A phenylalanine on one of the target's helices lies where the binder's first and third helices close around it, in a largely hydrophobic site. The target is a KilA-N domain-containing protein from Flavobacteriales, and the binder is a three-helix miniprotein of 94 residues. All structures and binding effects here are computed, and none is measured.

Target sequence: MAIKFKDLGYFKSSAVNLDRFGNSEFRTLFNLTLKKKEGYEFGNFEETISSALGKNQRNGTLTRTGRVLVWILDTIEKEHCKKSIKEF

Starting binder: SPIIDKIAKKIIKLIALIQKLIAVAAKAADDDKDKKKLKKAAKLWKKILKEAKKLKKPLQKLLEDDDDDDDDDKKLLKETLKGVAKIIKKIEKM

A model of the two together, with the target as the first chain:
């Protein structure tokens, strides 16, 4: 695999695009496992997984698995999901 | 369902790696050419690809071990496998 990324900006943009793509591609799995029935829906490709997690955290609609994932992400960056919320 | 939880655990691991890369790359706005952070970002990108490829066999085995599994669980497994394949393809195009 030849990686032609020239700077960290390309890495950031590529990783964010991949995150949004994953939000859409795995939406059925995420909606079944990370949020309660009344929670904010995953799957909007204009929004990261962390943004959707943050909205469910704010609403109190995360499942146990969703809270574990938020906890994992918070160890990478404090309050990561809360900071990631994108309002439309 | 125990199978859906197993699927979720595998995908969550991949999501955490993607978020780590975003965090590493986000701090670079002030020093876009930082060689140490570029090296770390490249390693993470390669690790994301490697871990995505590693998911194929365990997910395929879950699908094949089947037969008494709920049709909805099989459908989710197939969707997840397709999603993993698309993630791999997207990474390789970048």
């Amino acid at each position: 695999m030849a990686i032609k990324f020239k700077d960290l900006g390309y890495f950031k943009s590529s990783a964010v695009n991949l995150d949004r793509f994953g939000n859409s591609e795995f939406r059925t799995l995420f909606n079944l496992t990370l949020k309660k029935k009344e929670g904010y829906e995953f799957g909007n490709f204009e929004e990261t997984i962390s943004s959707a997690l943050g909205k469910n955290q704010r609403n109190g609609t995360l499942t146990r698995t969703g809270r574990v994932l938020v906890w994992i992400l918070d160890t990478i960056e404090k309050e990561h999901c809360k900071k990631s919320i994108k309002e439309f | 369902s125990p199978i859906i939880d197993k699927i979720a655990k595998k995908i969550i691991k991949l999501i955490a790696l993607i978020q780590k890369l975003i965090a590493v790359a986000a701090k670079a706005a002030d020093d876009d050419k930082d060689k140490k952070k570029l090296k770390k970002a490249a390693k993470l990108w390669k690790k994301i690809l490697k871990e995505a490829k590693k998911l194929k066999k365990p997910l395929q085995k879950l699908l094949e071990d089947d037969d008494d599994d709920d049709d909805d669980d099989k459908k989710l497994l197939k969707e997840t496998l397709k999603g993993v394949a698309k993630i791999i393809k997207k990474i390789e195009k970048m």

Each mutant is compared with the parent, the best design so far, and its mutations carry forward only if it does better.

The first mutant has leucine in place of Ala41, which rests on the target's Phe11. Checked computationally, it looks like a wash. Leucine meets the same ring and finds no new partner for its extra bulk.

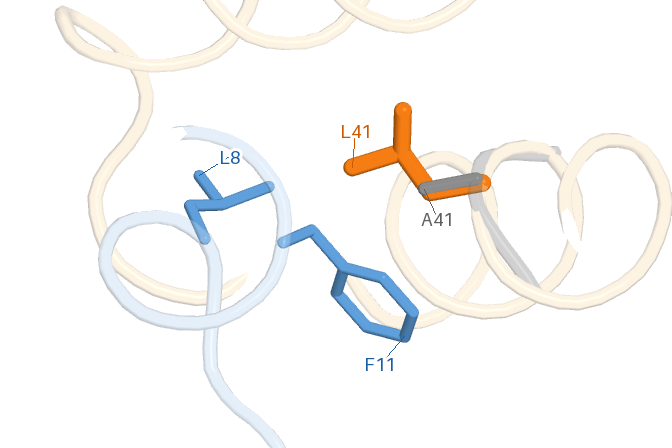
Leucine (orange) in place of Ala41 (gray), with target Leu8 and Phe11 in blue. Throughout, dashed lines are the polar contacts of just the one model drawn; the text counts only contacts that most of the models share.

Next come tyrosines in place of Leu38 and Trp45, on the second helix. The leucine touches target Asp7, Leu8 and Phe11, and the tryptophan covers Ile3, Phe5, Phe11, Ser14 and Leu18. This mutant is predicted to bind worse. Tyr38 loses target Asp7, while Tyr45 gives up Ile3, Ser14 and Leu18 and hydrogen-bonds to the target's backbone. Fitting hydroxyl-bearing rings into this greasy patch may be costly, though neither mutation is tested alone.

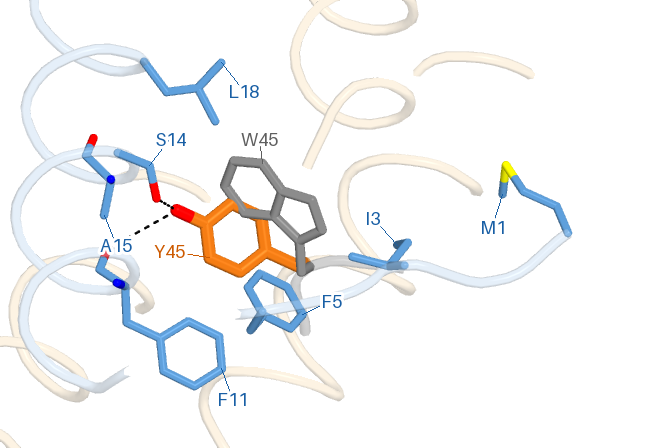
Tyrosine in place of Trp45, with target Ile3, Phe5, Phe11 and Ala15.

Isoleucine in place of Leu21 reshapes a side chain lying against target Ala15. The modelled interaction is essentially undisturbed. Isoleucine keeps that contact, so either branching pattern seems to fit.

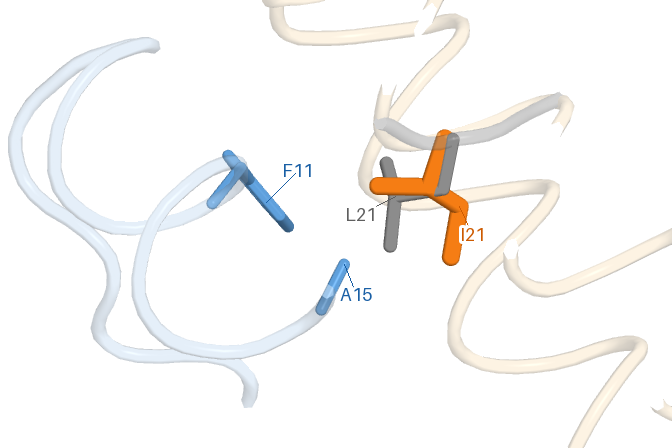
Isoleucine in place of Leu21, with target Phe11 and Ala15.

Leucine in place of Ile11, which contacts target Phe26, Leu29 and Phe30, is paired with glutamine in place of the broadly packed Trp45. The model expects binding to hold. Leu11 loses target Phe30, and Gln45 only grazes target Phe11. The contacts do not explain why shedding so much packing costs so little.

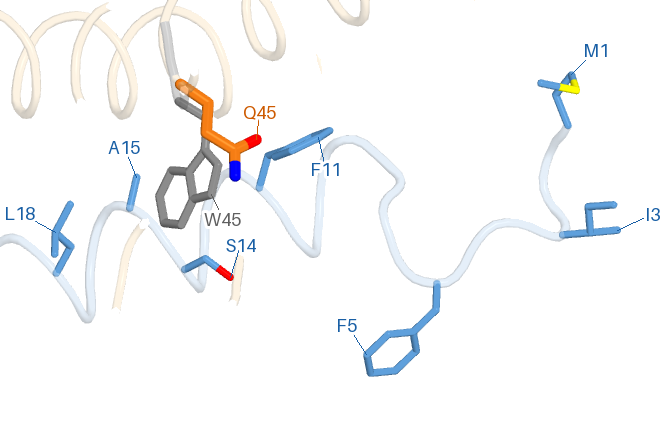
Glutamine in place of Trp45, with target Phe5, Phe11 and Leu18.

Methionine in place of Lys90 removes a charge beside target Asn17, Leu18 and Phe21. With this mutation, predicted binding holds steady. Methionine retains Leu18 and Phe21, suggesting that lysine's charge adds little here.

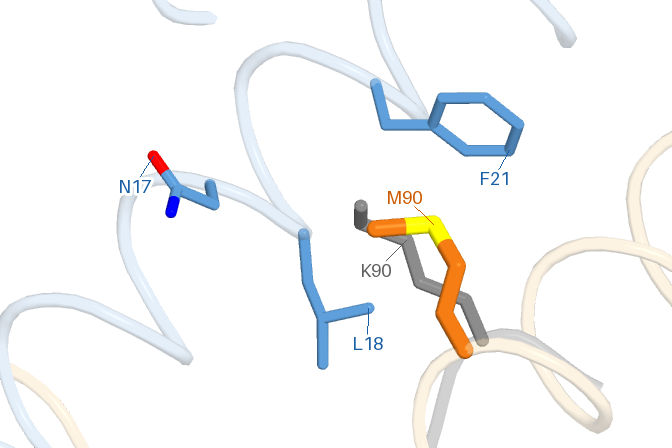
Methionine in place of Lys90, with target Asn17, Leu18 and Phe21.

Another mutant puts phenylalanine in place of both Ile11 and Trp45, which face the target's Phe26 and Phe11 patches respectively. When these rings are introduced, the computed complex is about as tight as before. Binder Phe11 keeps target Phe26 and Leu29, and binder Phe45 touches target Met1, Ile3 and Phe11. Both sites appear to accept varied shapes.

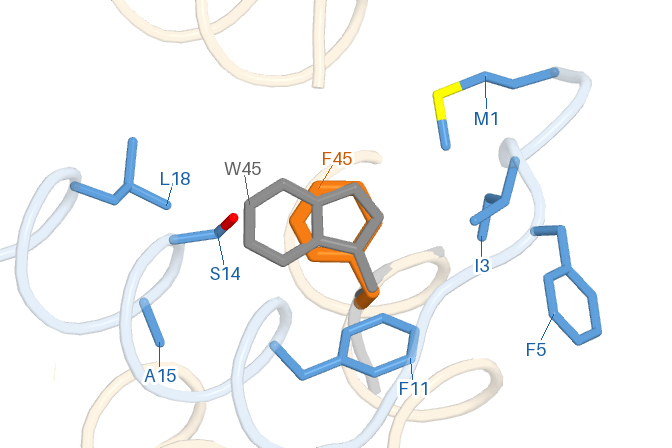
Phenylalanine in place of Trp45, with target Met1, Ile3 and Phe11.

Tryptophan in place of Asp34, which just brushes target Leu8, comes with threonine in place of Glu79, which hydrogen-bonds to target Thr28. In the calculation, this looks like a downgrade. Trp34 reaches target Phe5, but the short Thr79 loses the hydrogen bond. That loss or the bulky new ring could be responsible.

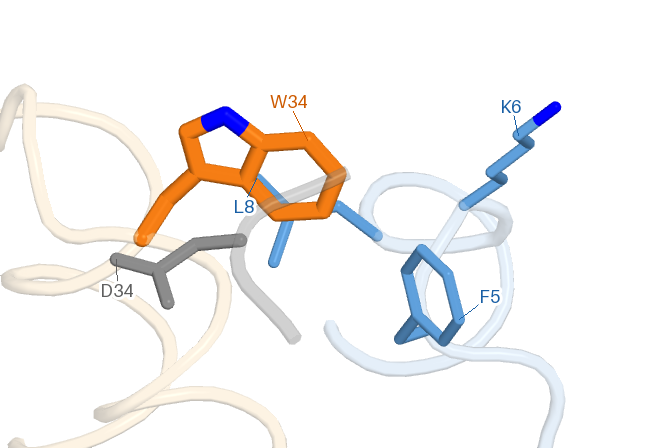
Tryptophan in place of Asp34, with target Phe5, Lys6 and Leu8.

On the first helix, serine goes in place of Ala8 and arginine in place of Gln19. The alanine touches target Thr33, while the glutamine lies on target Leu73 and hydrogen-bonds to Asp19, Ser50 and His80. The mutant is predicted to bind much as the parent does. Ser8 makes only glancing contact. Arg19 keeps target His80 and trades the Asp19 and Ser50 bonds for a salt bridge to Glu77, so gains and losses may cancel.

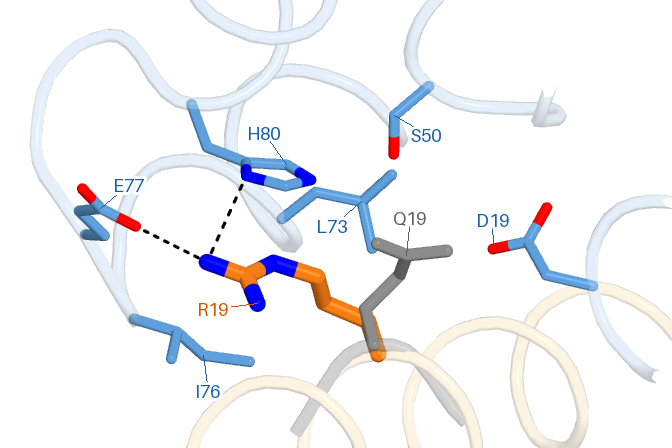
Arginine in place of Gln19, with target Asp19, Ser50, Glu77 and His80.

Arginine in place of Asp32 reverses a negative charge that sits near target Asp7, at a residue bonded to the backbone of target Leu8 and Gly9. With it comes glutamate in place of Met94, which touches target Phe5 and Ser14. The pair leaves the predicted interaction about as strong. Arg32 forms a salt bridge with target Asp7, and Glu94 with target Lys4. At the edge of the site, water may compete away their benefit.

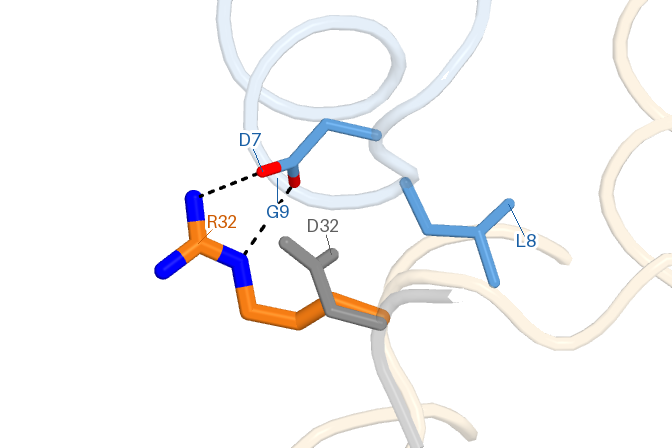
Arginine in place of Asp32, with target Asp7, Leu8 and Gly9.

Arginine in place of Lys86 alters a residue that leans on target Phe21 and pairs with Glu25. Binding is expected to stay level. Arginine preserves both the ring contact and the salt bridge, so either cation seems to serve.

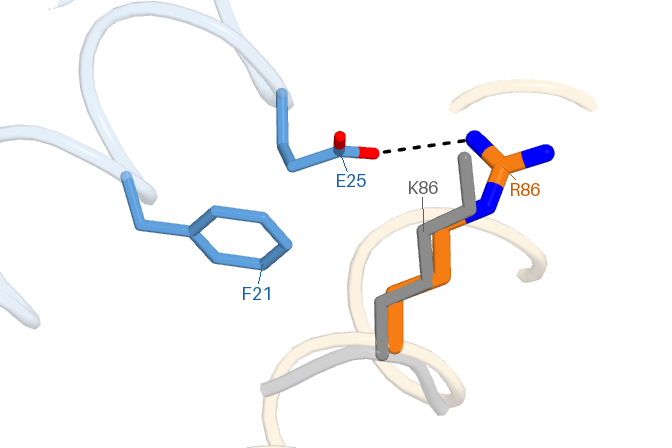
Arginine in place of Lys86, with target Phe21 and Glu25.

Leucine in place of Asp32, the neighbour of target Asp7, is combined with glutamine in place of Lys90, which spans target Asn17, Leu18 and Phe21. With both, modelled binding hardly moves. Leu32 removes the like-charge pairing but cannot make side-chain hydrogen bonds, and Gln90 retains only target Phe21. Neither original side chain appears essential.

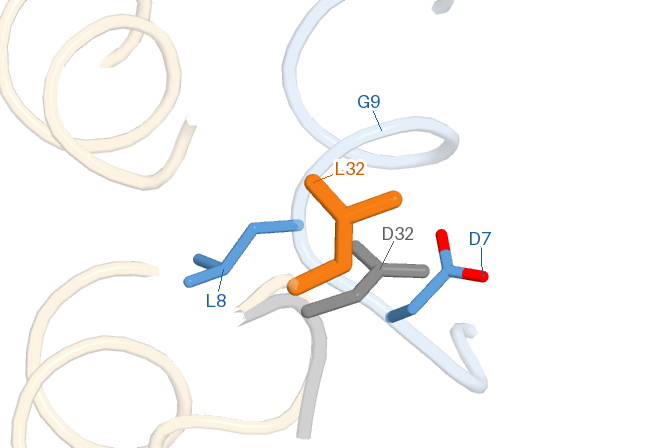
Leucine in place of Asp32, with target Asp7, Leu8 and Gly9.

Lysine in place of Ala25 and histidine in place of Ala41 enlarge residues flanking target Phe11, the former also touching Lys12. Once they are introduced, the complex is predicted to be about as stable. Lys25 lies along target Lys12 and Val16, and His41 against Leu8 and Phe11. There seems to be room here, with little reward for filling it.

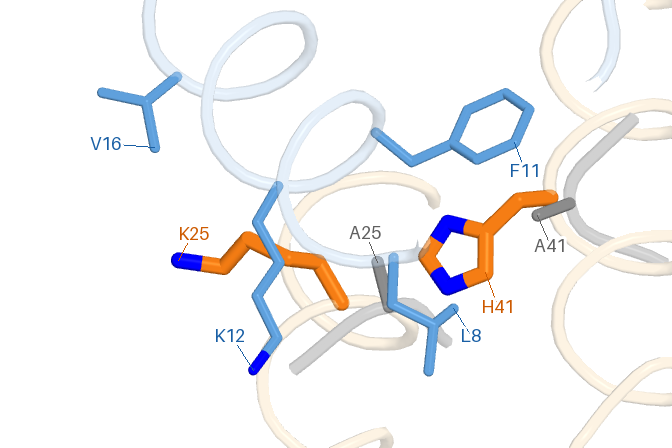
Lysine in place of Ala25 and histidine in place of Ala41, with target Leu8, Phe11, Lys12 and Val16.

Tyrosine in place of Gly83 adds a ring where the third helix skims target Glu25 and Phe26. Computationally, this looks like a large downgrade. The tyrosine contacts target Phe21, Gly22 and Phe26 and hydrogen-bonds to the backbone of Leu18, gains that do not account for the result. Possibly glycine permits a close approach that the ring disturbs.

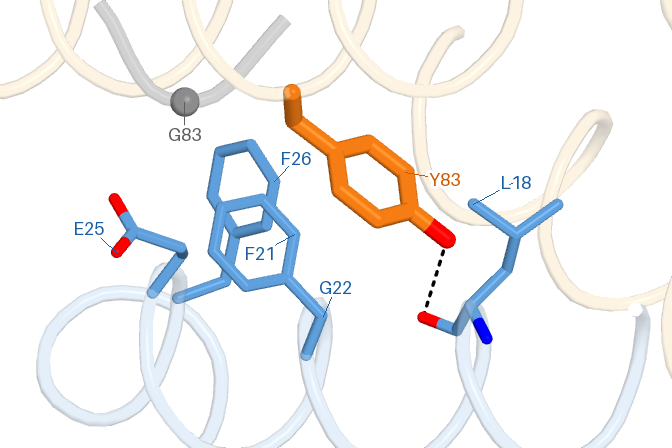
Tyrosine in place of Gly83, with target Leu18, Phe21, Gly22 and Phe26.

Leucine in place of Ile7, which sits on target Leu29, accompanies arginine in place of Glu79, the partner of target Thr28. By prediction, the mutant binds about equally well. Both contacts survive, suggesting that reach and hydrogen bonding matter more than charge at position 79.

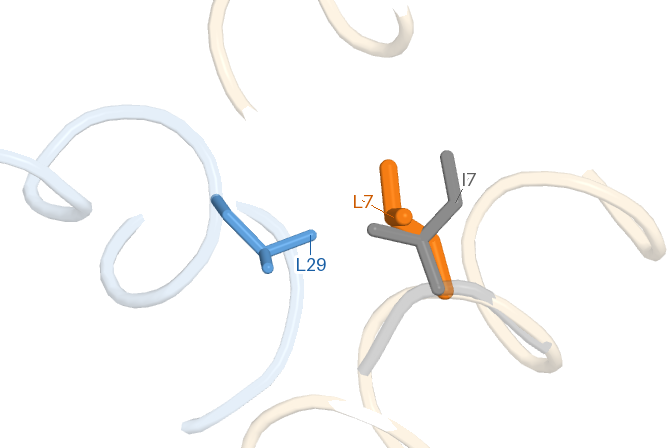
Leucine in place of Ile7, with target Leu29.

Isoleucine in place of Ala8 enlarges a side chain that touches only target Thr33. Owing to this mutation, the predicted interaction is reinforced, and the mutant becomes the parent. Ile8 nestles among target Leu29, Phe30, Thr33, Leu34 and Thr65. It probably fills a mostly nonpolar hollow that alanine and serine leave open. The gain comes even though binder Asp32 loses its hydrogen bonds to the target's backbone.

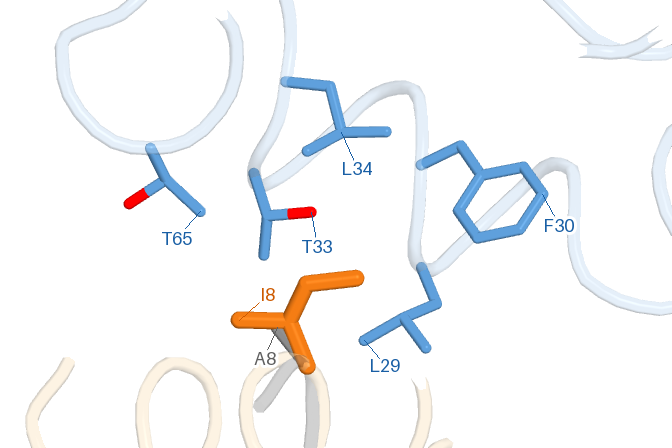
Isoleucine in place of Ala8, with target Leu29, Phe30, Thr33, Leu34 and Thr65.

On this parent, glutamate goes in place of Gln19, which hydrogen-bonds to target Asp19, Ser50 and His80. Glutamine also goes in place of Met94, which here touches target Ser14 and bonds through its backbone to Lys6 and Tyr10. The model expects binding to rise, and both mutations are kept. Glu19 bonds to target His80 and to both the side chain and backbone of Ser50, which may outweigh the like charge of target Asp19 nearby. Gln94 rests on target Phe5 and hydrogen-bonds to Ser14. Either mutation, or both, could supply the gain.

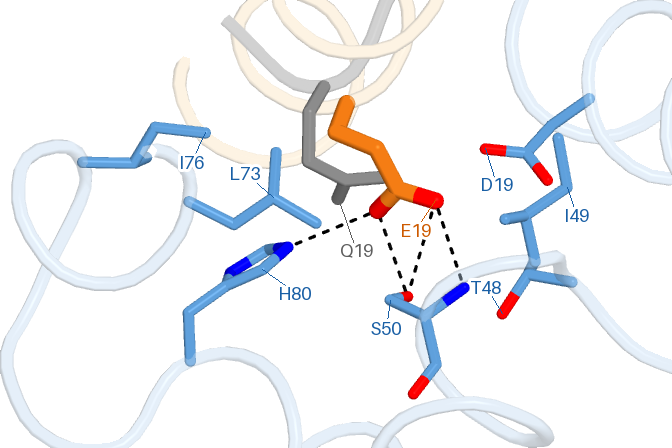
Glutamate in place of Gln19, with target Asp19, Ser50, Leu73 and His80.

The best design overall carries Ile8, Glu19 and Gln94. It is predicted to bind better than the starting binder, and its interface is modelled with confidence.

Final binder: SPIIDKIIKKIIKLIALIEKLIAVAAKAADDDKDKKKLKKAAKLWKKILKEAKKLKKPLQKLLEDDDDDDDDDKKLLKETLKGVAKIIKKIEKQ

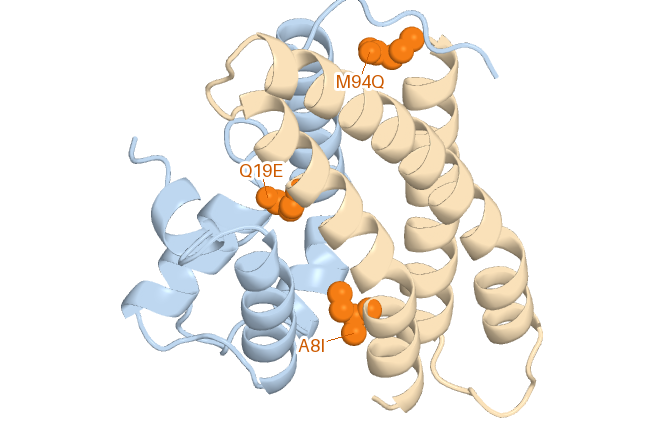
The final complex, with the target pale blue, the binder pale orange and the side chains that differ from the start as orange spheres.

The predictions favor a binder that covers the target's hydrophobic face with aliphatic side chains. Binder Ile11, Val84 and Ile87 join Thr80 around target Phe26, Ile18 and Ile91 meet target Leu18, and Ile12 and Ile15 reach target Leu69. The clearest gain comes from a branched hydrophobe at binder position 8, beside target Phe30 and Leu34. The second helix covers target Phe11, although its Trp45 appears replaceable.

Among polar contacts, the predictions favor a hydrogen-bond acceptor at position 19 facing target Ser50 and His80, with glutamate there and glutamine at 94 the best combination tried. Either lysine or arginine suits position 86, and a long polar side chain seems to suit 79. Added salt bridges at the rim bring no predicted gain. Above all, the predictions argue for keeping bulk away from Gly83. They also disfavor paired tyrosines at 38 and 45, and tryptophan at 34 combined with threonine at 79.